Editing an antibody against a ferredoxin-type domain

The surface covered by this antibody was a patchwork of loops, short helices and a little strand, where acidic side chains lay among valines, aromatic rings and exposed backbone. It belonged to a 4Fe-4S ferredoxin-type domain-containing protein.

The target sequence: MRVDGTFIGVQVDDAAAQDGAIAAKLTEVCPVDIFADAGGTVQVVEGNVDECVLCRLCMDATPAGTVTILKLYDDEATLA

The starting antibody Fv: VH: QVQLKQSDAELVKPGASVKISCKASGYTFIGYPIHWVKQKPEQGLDWIGYIQINYGLTKYNEKFKDKVTLTADKSSSTASMHLNSLTSEDSAVYFCKRNGKHGTYWGQGTTLTVSS VL: DILMTQSHKFMSTSVGDRVSITCKASQDVIALLAWYQQKPGRSPKVLIYSASTRATGVPDRFTGSGSGTDFTLTISNVQSEDLTDYFCQQIAHTVTTFGVGTKLELK

A model of the two together, with the target as the first chain:
Amino acid sequence: MRVDGTFIGVQVDDAAAQDGAIAAKLTEVCPVDIFADAGGTVQVVEGNVDECVLCRLCMDATPAGTVTILKLYDDEATLA
Amino acid sequence: QVQLKQSDAELVKPGASVKISCKASGYTFIGYPIHWVKQKPEQGLDWIGYIQINYGLTKYNEKFKDKVTLTADKSSSTASMHLNSLTSEDSAVYFCKRNGKHGTYWGQGTTLTVSS
Amino acid sequence: DILMTQSHKFMSTSVGDRVSITCKASQDVIALLAWYQQKPGRSPKVLIYSASTRATGVPDRFTGSGSGTDFTLTISNVQSEDLTDYFCQQIAHTVTTFGVGTKLELK
């Protein structure tokens, strides 16, 4: 799944988005509540996407390739 | 503790401009956007826009884009909202706010009165 | 923009009663809704986020319910300090929008 704000895009692997442990972890670690747990599935809160502070906590707390953060203001460069 | 301290109430004439400031303390200023909200009596709240200080970028609600300019000064941890070409419709209480984990932090509000 | 409608601008109640304040979204906002309390001359205070989760320090007498388009804030055992303004906010879409509020008054 992919949800874009004005400046930031958030991408979550489709299979991982259905994993209740991933949903719980992403909801826990994001300091600005970009993620919500919708009945054991990942919800990306569109209204909060541009709140992203580029902290990497969501990427670091989940398996590689689970979450991708795109800097739309920088030619969609991914957050390393 | 997170604190947003806004500038004092303003009384201004129609056609003038005004700057409302919001000084942040108790957290890393550039790490969170500052939002601005307008509240008129009996009309509820309107979201004006935000400044993402980390990226140096702003987004405006379309209804305010020609009225408002948002800026931030990193050295003083102060966000500012500039309103131009003031009319009586701009009379309101203006809040700055910062979102956070499971909550929000609001400034105390700044009352703007536009009167001839 | 998503219109948030609170059908009652004023509601009358008594201390100790149970009251429910409603909020309706013009589009599906799932559970991405917050409830605020605002006392006169003060800034808003978040009570409920994600439709039903109580913010830290908020008493158990405040409960939120609903999903999709229809949401309710319920106050059981109303206290005198609860006689103030309440409004909802959706955060499902980039232009966040608010209800106009419901003022809870002494009957």

Nothing here was measured: the structures were predicted, and each effect came from comparing the scores of modelled interfaces. Antibody residues carry VH or VL and are numbered sequentially along each chain, not by an antibody scheme. All other residues are the target's.

We began in CDR-H3 with VH N99R, where the asparagine had hydrogen-bonded to E51. The edit was computed to be highly favorable, and this mutant became the current lead. The arginine formed salt bridges with both D33 and E51, lay against V32 and hydrogen-bonded to its backbone. A long, positive side chain apparently suited the space between two carboxylates.

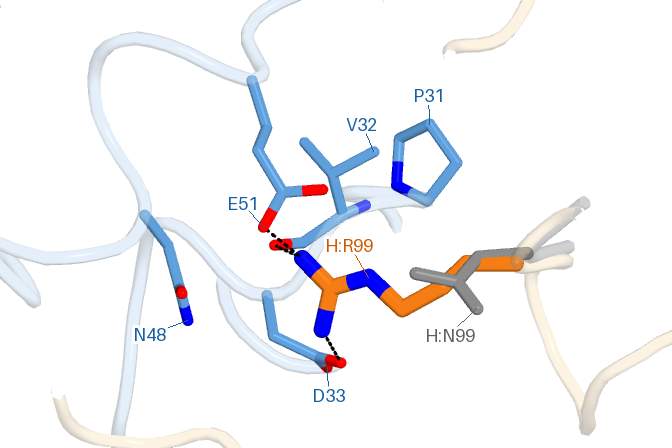
VH N99R near V32, D33 and E51, with the old side chain gray, the new one orange and target residues blue. The close-ups each come from a single predicted structure, whose polar contacts are dashed; the text follows the consensus of the predictions, so the two can differ.

VL L32N replaced a CDR-L1 leucine that had rested on D33 and V45. The calculation disfavored it. Asparagine kept only the V45 contact and the pose shifted, perhaps because the smaller side chain filled the site less well.

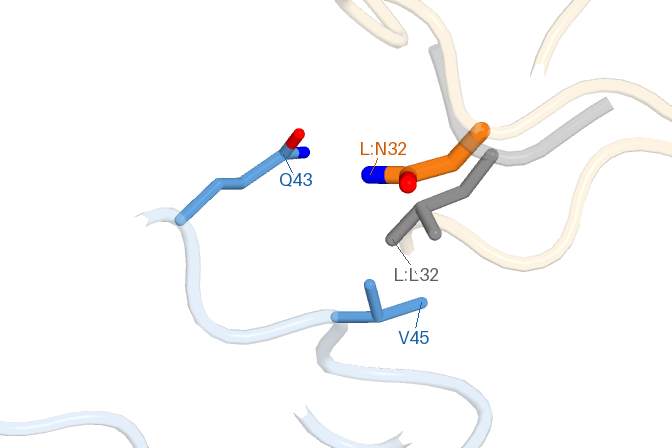
VL L32N with target Q43 and V45.

Next came VH G31L/Q52L with VL I30N. The glycine had grazed V53, the glutamine had hydrogen-bonded to the backbone of D50, E51 and C52, and the isoleucine had leaned on A36 and Q43. This mutant underperformed in silico. In a shifted pose, VH L31 brushed C52 and V53, VH L52 met F7, and VL N30 hardly reached Q43. Leucine's side chain cannot hydrogen-bond, a plausible cost, though no edit was isolated.

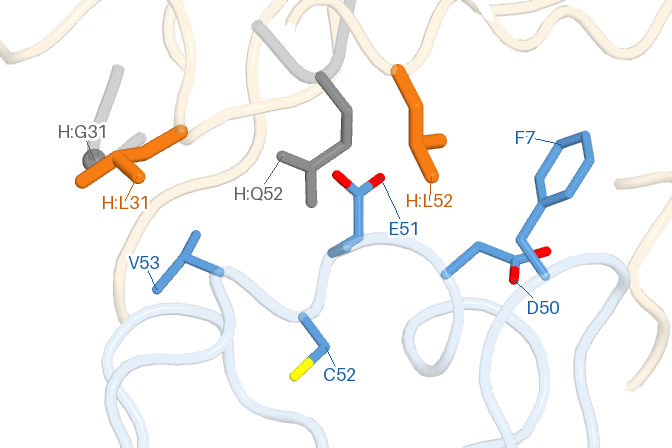
VH G31L/Q52L with target F7 and D50 through V53.

VH R99E reversed the charge of the residue bridging D33 and E51. The mutant was expected to be a much weaker binder. Both salt bridges vanished and the glutamate sat close to E51, so attraction had probably turned into repulsion.

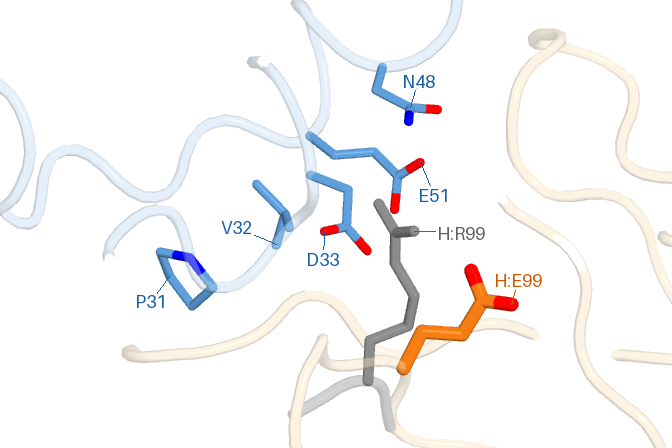
VH R99E with target V32, D33 and E51.

VH Q52D with VL I30E/T94P changed the backbone-binding glutamine, the isoleucine on A36 and Q43, and a CDR-L3 threonine that skimmed G47. It was far inferior by the score. VL E30 hydrogen-bonded to Q43 and VL P94 lay on E46, but VH D52 found no stable partner. Adding two negative charges against an acidic surface may have contributed.

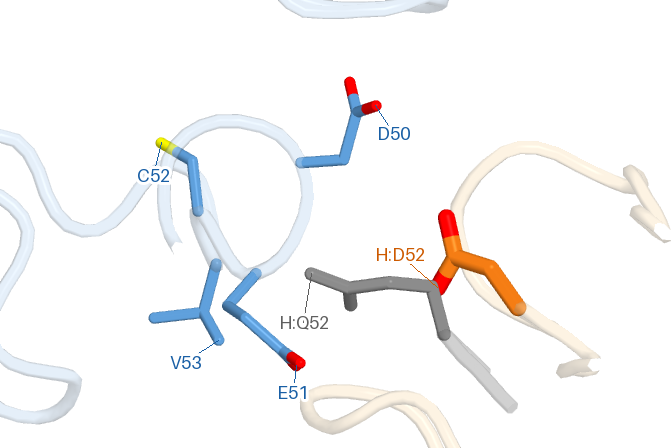
VH Q52D with target D50 through V53.

VH H35N altered a CDR-H1 histidine that hydrogen-bonded to E51. The change was computed to be unfavorable. Asparagine made that bond too, so the local contacts did not explain the result, although the pose moved.

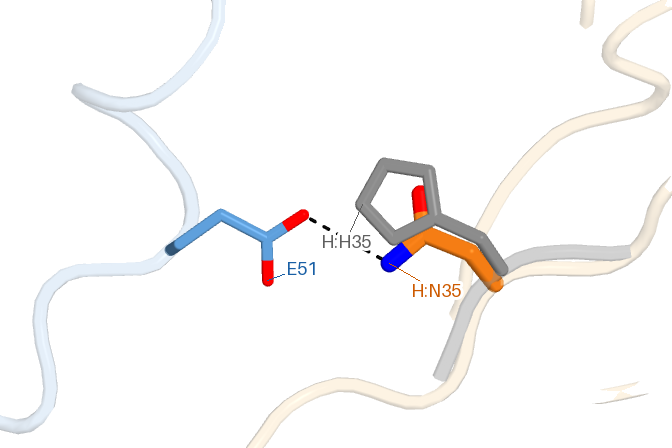
VH H35N with target E51.

In VL I91V, the original residue had used its backbone to hydrogen-bond to N48. The score was essentially unchanged, and we kept the current lead. Valine made the same bond, which presumably had little need of the extra carbon.

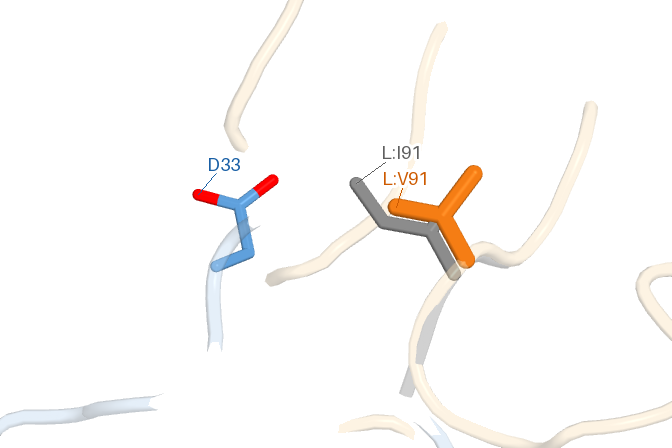
VL I91V with target D33.

VH Y50V exchanged a CDR-H2 tyrosine that lay against E51. The calculation strongly disfavored this mutant. Valine only grazed F7, the pose shifted, and neighboring VH Q52 and VH Y55 each lost a hydrogen bond to target backbone. The large ring may have been supporting the loop's fit.

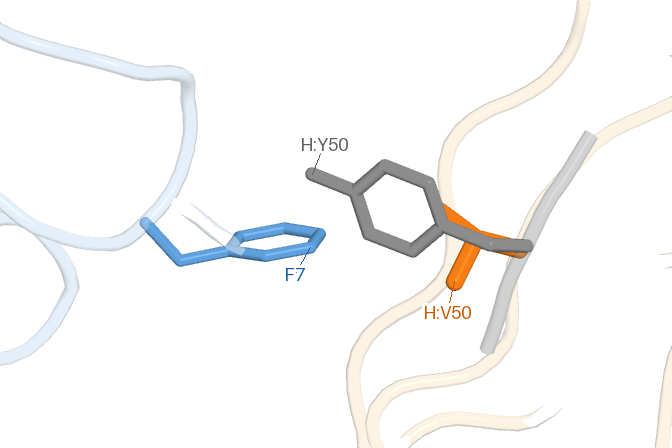
VH Y50V with target F7.

Then came VH F29Y/Q52L with VL T94I. The phenylalanine had no lasting contact, the glutamine held the backbone from D50 to C52, and the threonine just reached G47. The mutant underperformed badly in silico. The pose moved: VH Y29 hydrogen-bonded to the V53 backbone, VH L52 turned to F7, and VL I94 met G5, T6 and E46. All three mutants lacking VH Q52 had lost ground, which suggested it mattered, but each carried other edits.

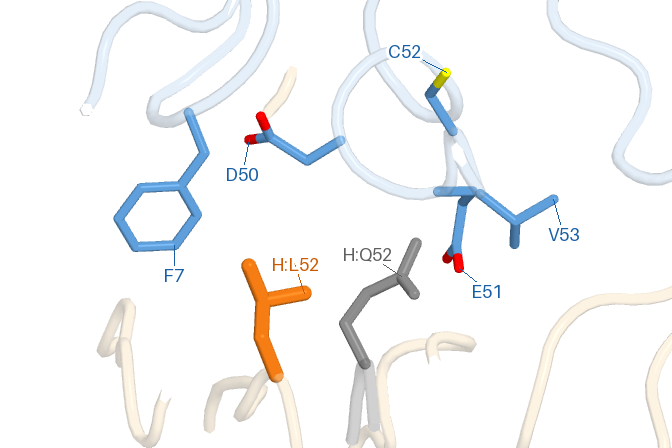
VH Q52L with target F7 and D50 through V53.

VH N54R with VL L32S replaced an asparagine lightly touching V53 and L54 and the leucine on D33 and V45. A much weaker binder was predicted. The arginine hydrogen-bonded to the V53 backbone, while the serine scarcely reached V45 and VH Q52 and VH Y55 each lost a hydrogen bond. A short residue at VL 32 again looked suspect, though the arginine could also have been responsible.

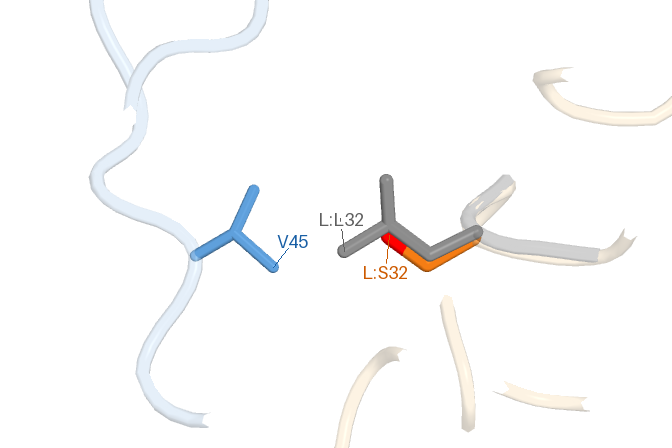
VL L32S with target V45.

VH I30P/P33L moved a proline within CDR-H1. The isoleucine had made no steady contact, and the old proline had sat on E51 and V53. This mutant was superior by the score and became the current lead. VH P30 stayed off the target, while VH L33 covered D50 and E51. In the shifted pose, VH Y32 lay on V32 and V53 and VH Y50 on F7. Better packing or a reshaped loop might explain the gain, but neither edit was tested alone. VH Q52 lost its bonds to D50 and E51, so those were evidently dispensable in this pose.

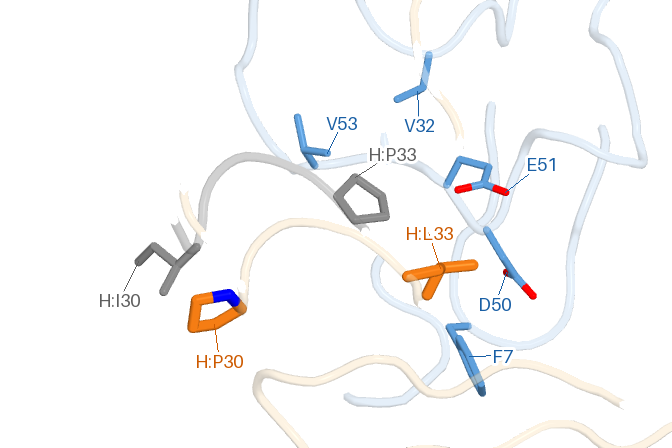
VH I30P/P33L with target F7, V32, D50, E51 and V53.

On that background we tried VL L32E/T94D. The leucine now rested on Q43 and V45, and the threonine hydrogen-bonded to E46. The calculation had no real preference, so the current lead stayed. Glutamate retained V45, and aspartate touched E46 without the hydrogen bonds. This region seemed to tolerate acids better than VH 99 had.

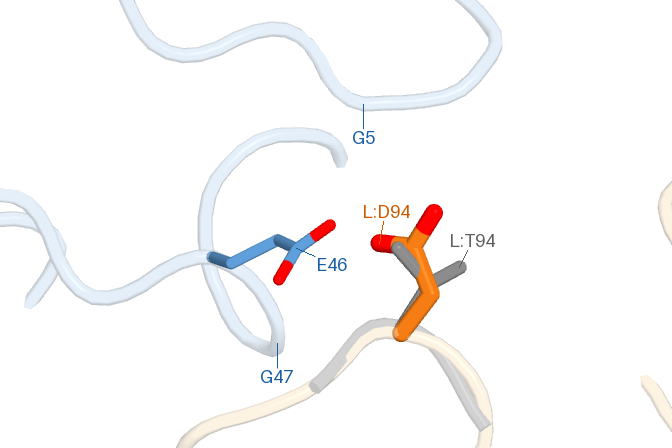
VL T94D with target G5, E46 and G47.

VL L32F/A92M enlarged that same leucine and an alanine that brushed E46 and G47. The pair was computed to be about neutral and was not retained. The ring spread over Q43, V44 and V45, while methionine remained peripheral. VL T94 lost its backbone hydrogen bond to E46, possibly offsetting the added packing.

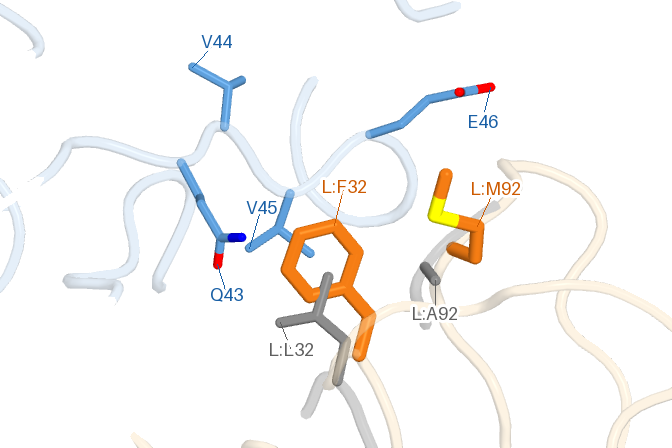
VL L32F/A92M with target Q43 through E46.

VH Y32L with VL H93V replaced the tyrosine on V32 and V53 and a histidine at the fringe of E46 and G47. The mutant was inferior by the score. The leucine made no lasting contact, the valine stayed marginal, and VL I91 lost its backbone bond to G47. Losing the ring's cover over two target valines was a likely cause.

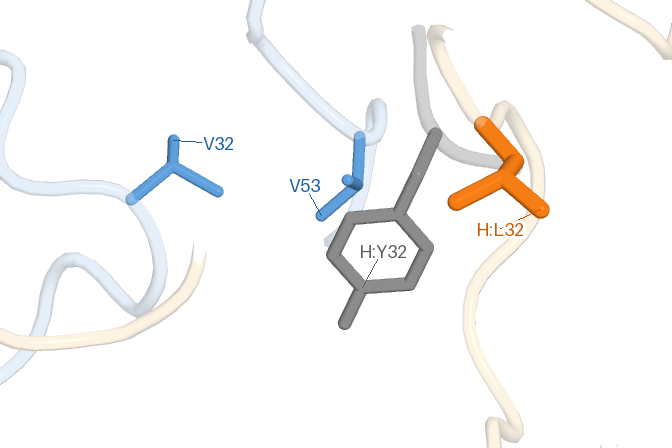
VH Y32L with target V32 and V53.

VH Y32V changed that tyrosine alone. It was computed to be strongly unfavorable. Valine also failed to engage the target, and new contacts from VH F29 to P31, V53 and C55 did not compensate. Both aliphatic replacements appeared too short for this hydrophobic patch.

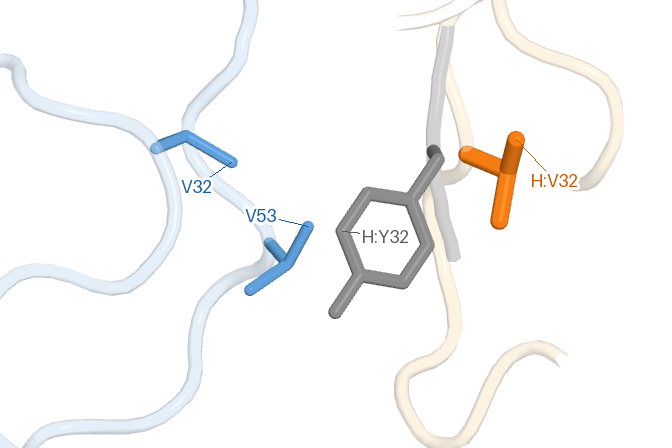
VH Y32V with target V32 and V53.

VH G100A with VL L32Q/H93V changed a glycine grazing P31, V32 and D33, the leucine on Q43 and V45, and the histidine near E46 and G47. This mutant outperformed the current lead in silico and replaced it. The alanine lightly touched P31 and D33, and the valine settled on E46. The glutamine kept both of leucine's contacts and added a hydrogen bond to Q43. Combining reach with a polar tip may have helped, but the credit could not be divided among the three edits.

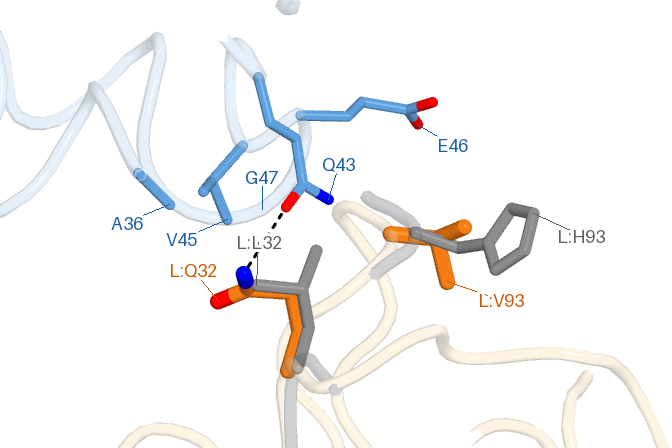
VL L32Q/H93V with target Q43, V45, E46 and G47.

The best design overall thus carried VH I30P/P33L/N99R/G100A and VL L32Q/H93V. It was expected to be a far stronger binder than the start, and its interface was predicted with confidence.

Its sequence: VH: QVQLKQSDAELVKPGASVKISCKASGYTFPGYLIHWVKQKPEQGLDWIGYIQINYGLTKYNEKFKDKVTLTADKSSSTASMHLNSLTSEDSAVYFCKRRAKHGTYWGQGTTLTVSS VL: DILMTQSHKFMSTSVGDRVSITCKASQDVIAQLAWYQQKPGRSPKVLIYSASTRATGVPDRFTGSGSGTDFTLTISNVQSEDLTDYFCQQIAVTVTTFGVGTKLELK

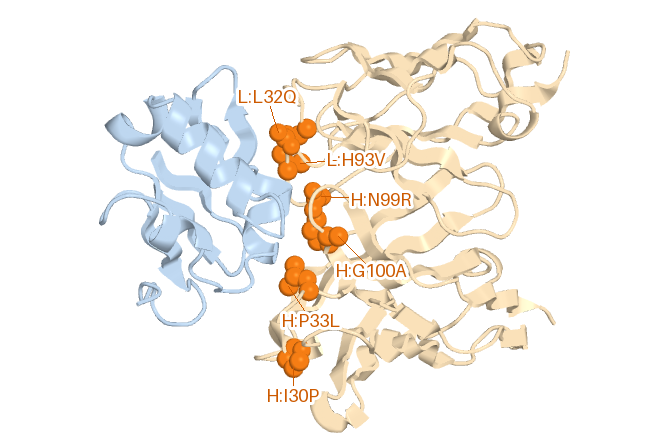
The final complex, with the target pale blue, the antibody pale orange and side chains differing from the start as orange spheres.

So what did this target want? Above all, the predictions favored positive charge at D33 and E51, supplied by arginine at VH 99. VH K101, never varied, also paired with D33 and hydrogen-bonded to nearby backbone. They favored tyrosine at VH 32 over V32 and V53, tyrosine at VH 50 against F7 and D50, and histidine at VH 35 for E51. With less certainty, they supported leucine at VH 33, glutamine at VH 52, and a side chain at least as large as leucine at VL 32, with glutamine able to hydrogen-bond to Q43. VL 91 bonded through its backbone and accepted isoleucine or valine. What the predictions argued against was an acid at VH 99, small aliphatic residues in place of those two tyrosines, and a short polar residue at VL 32.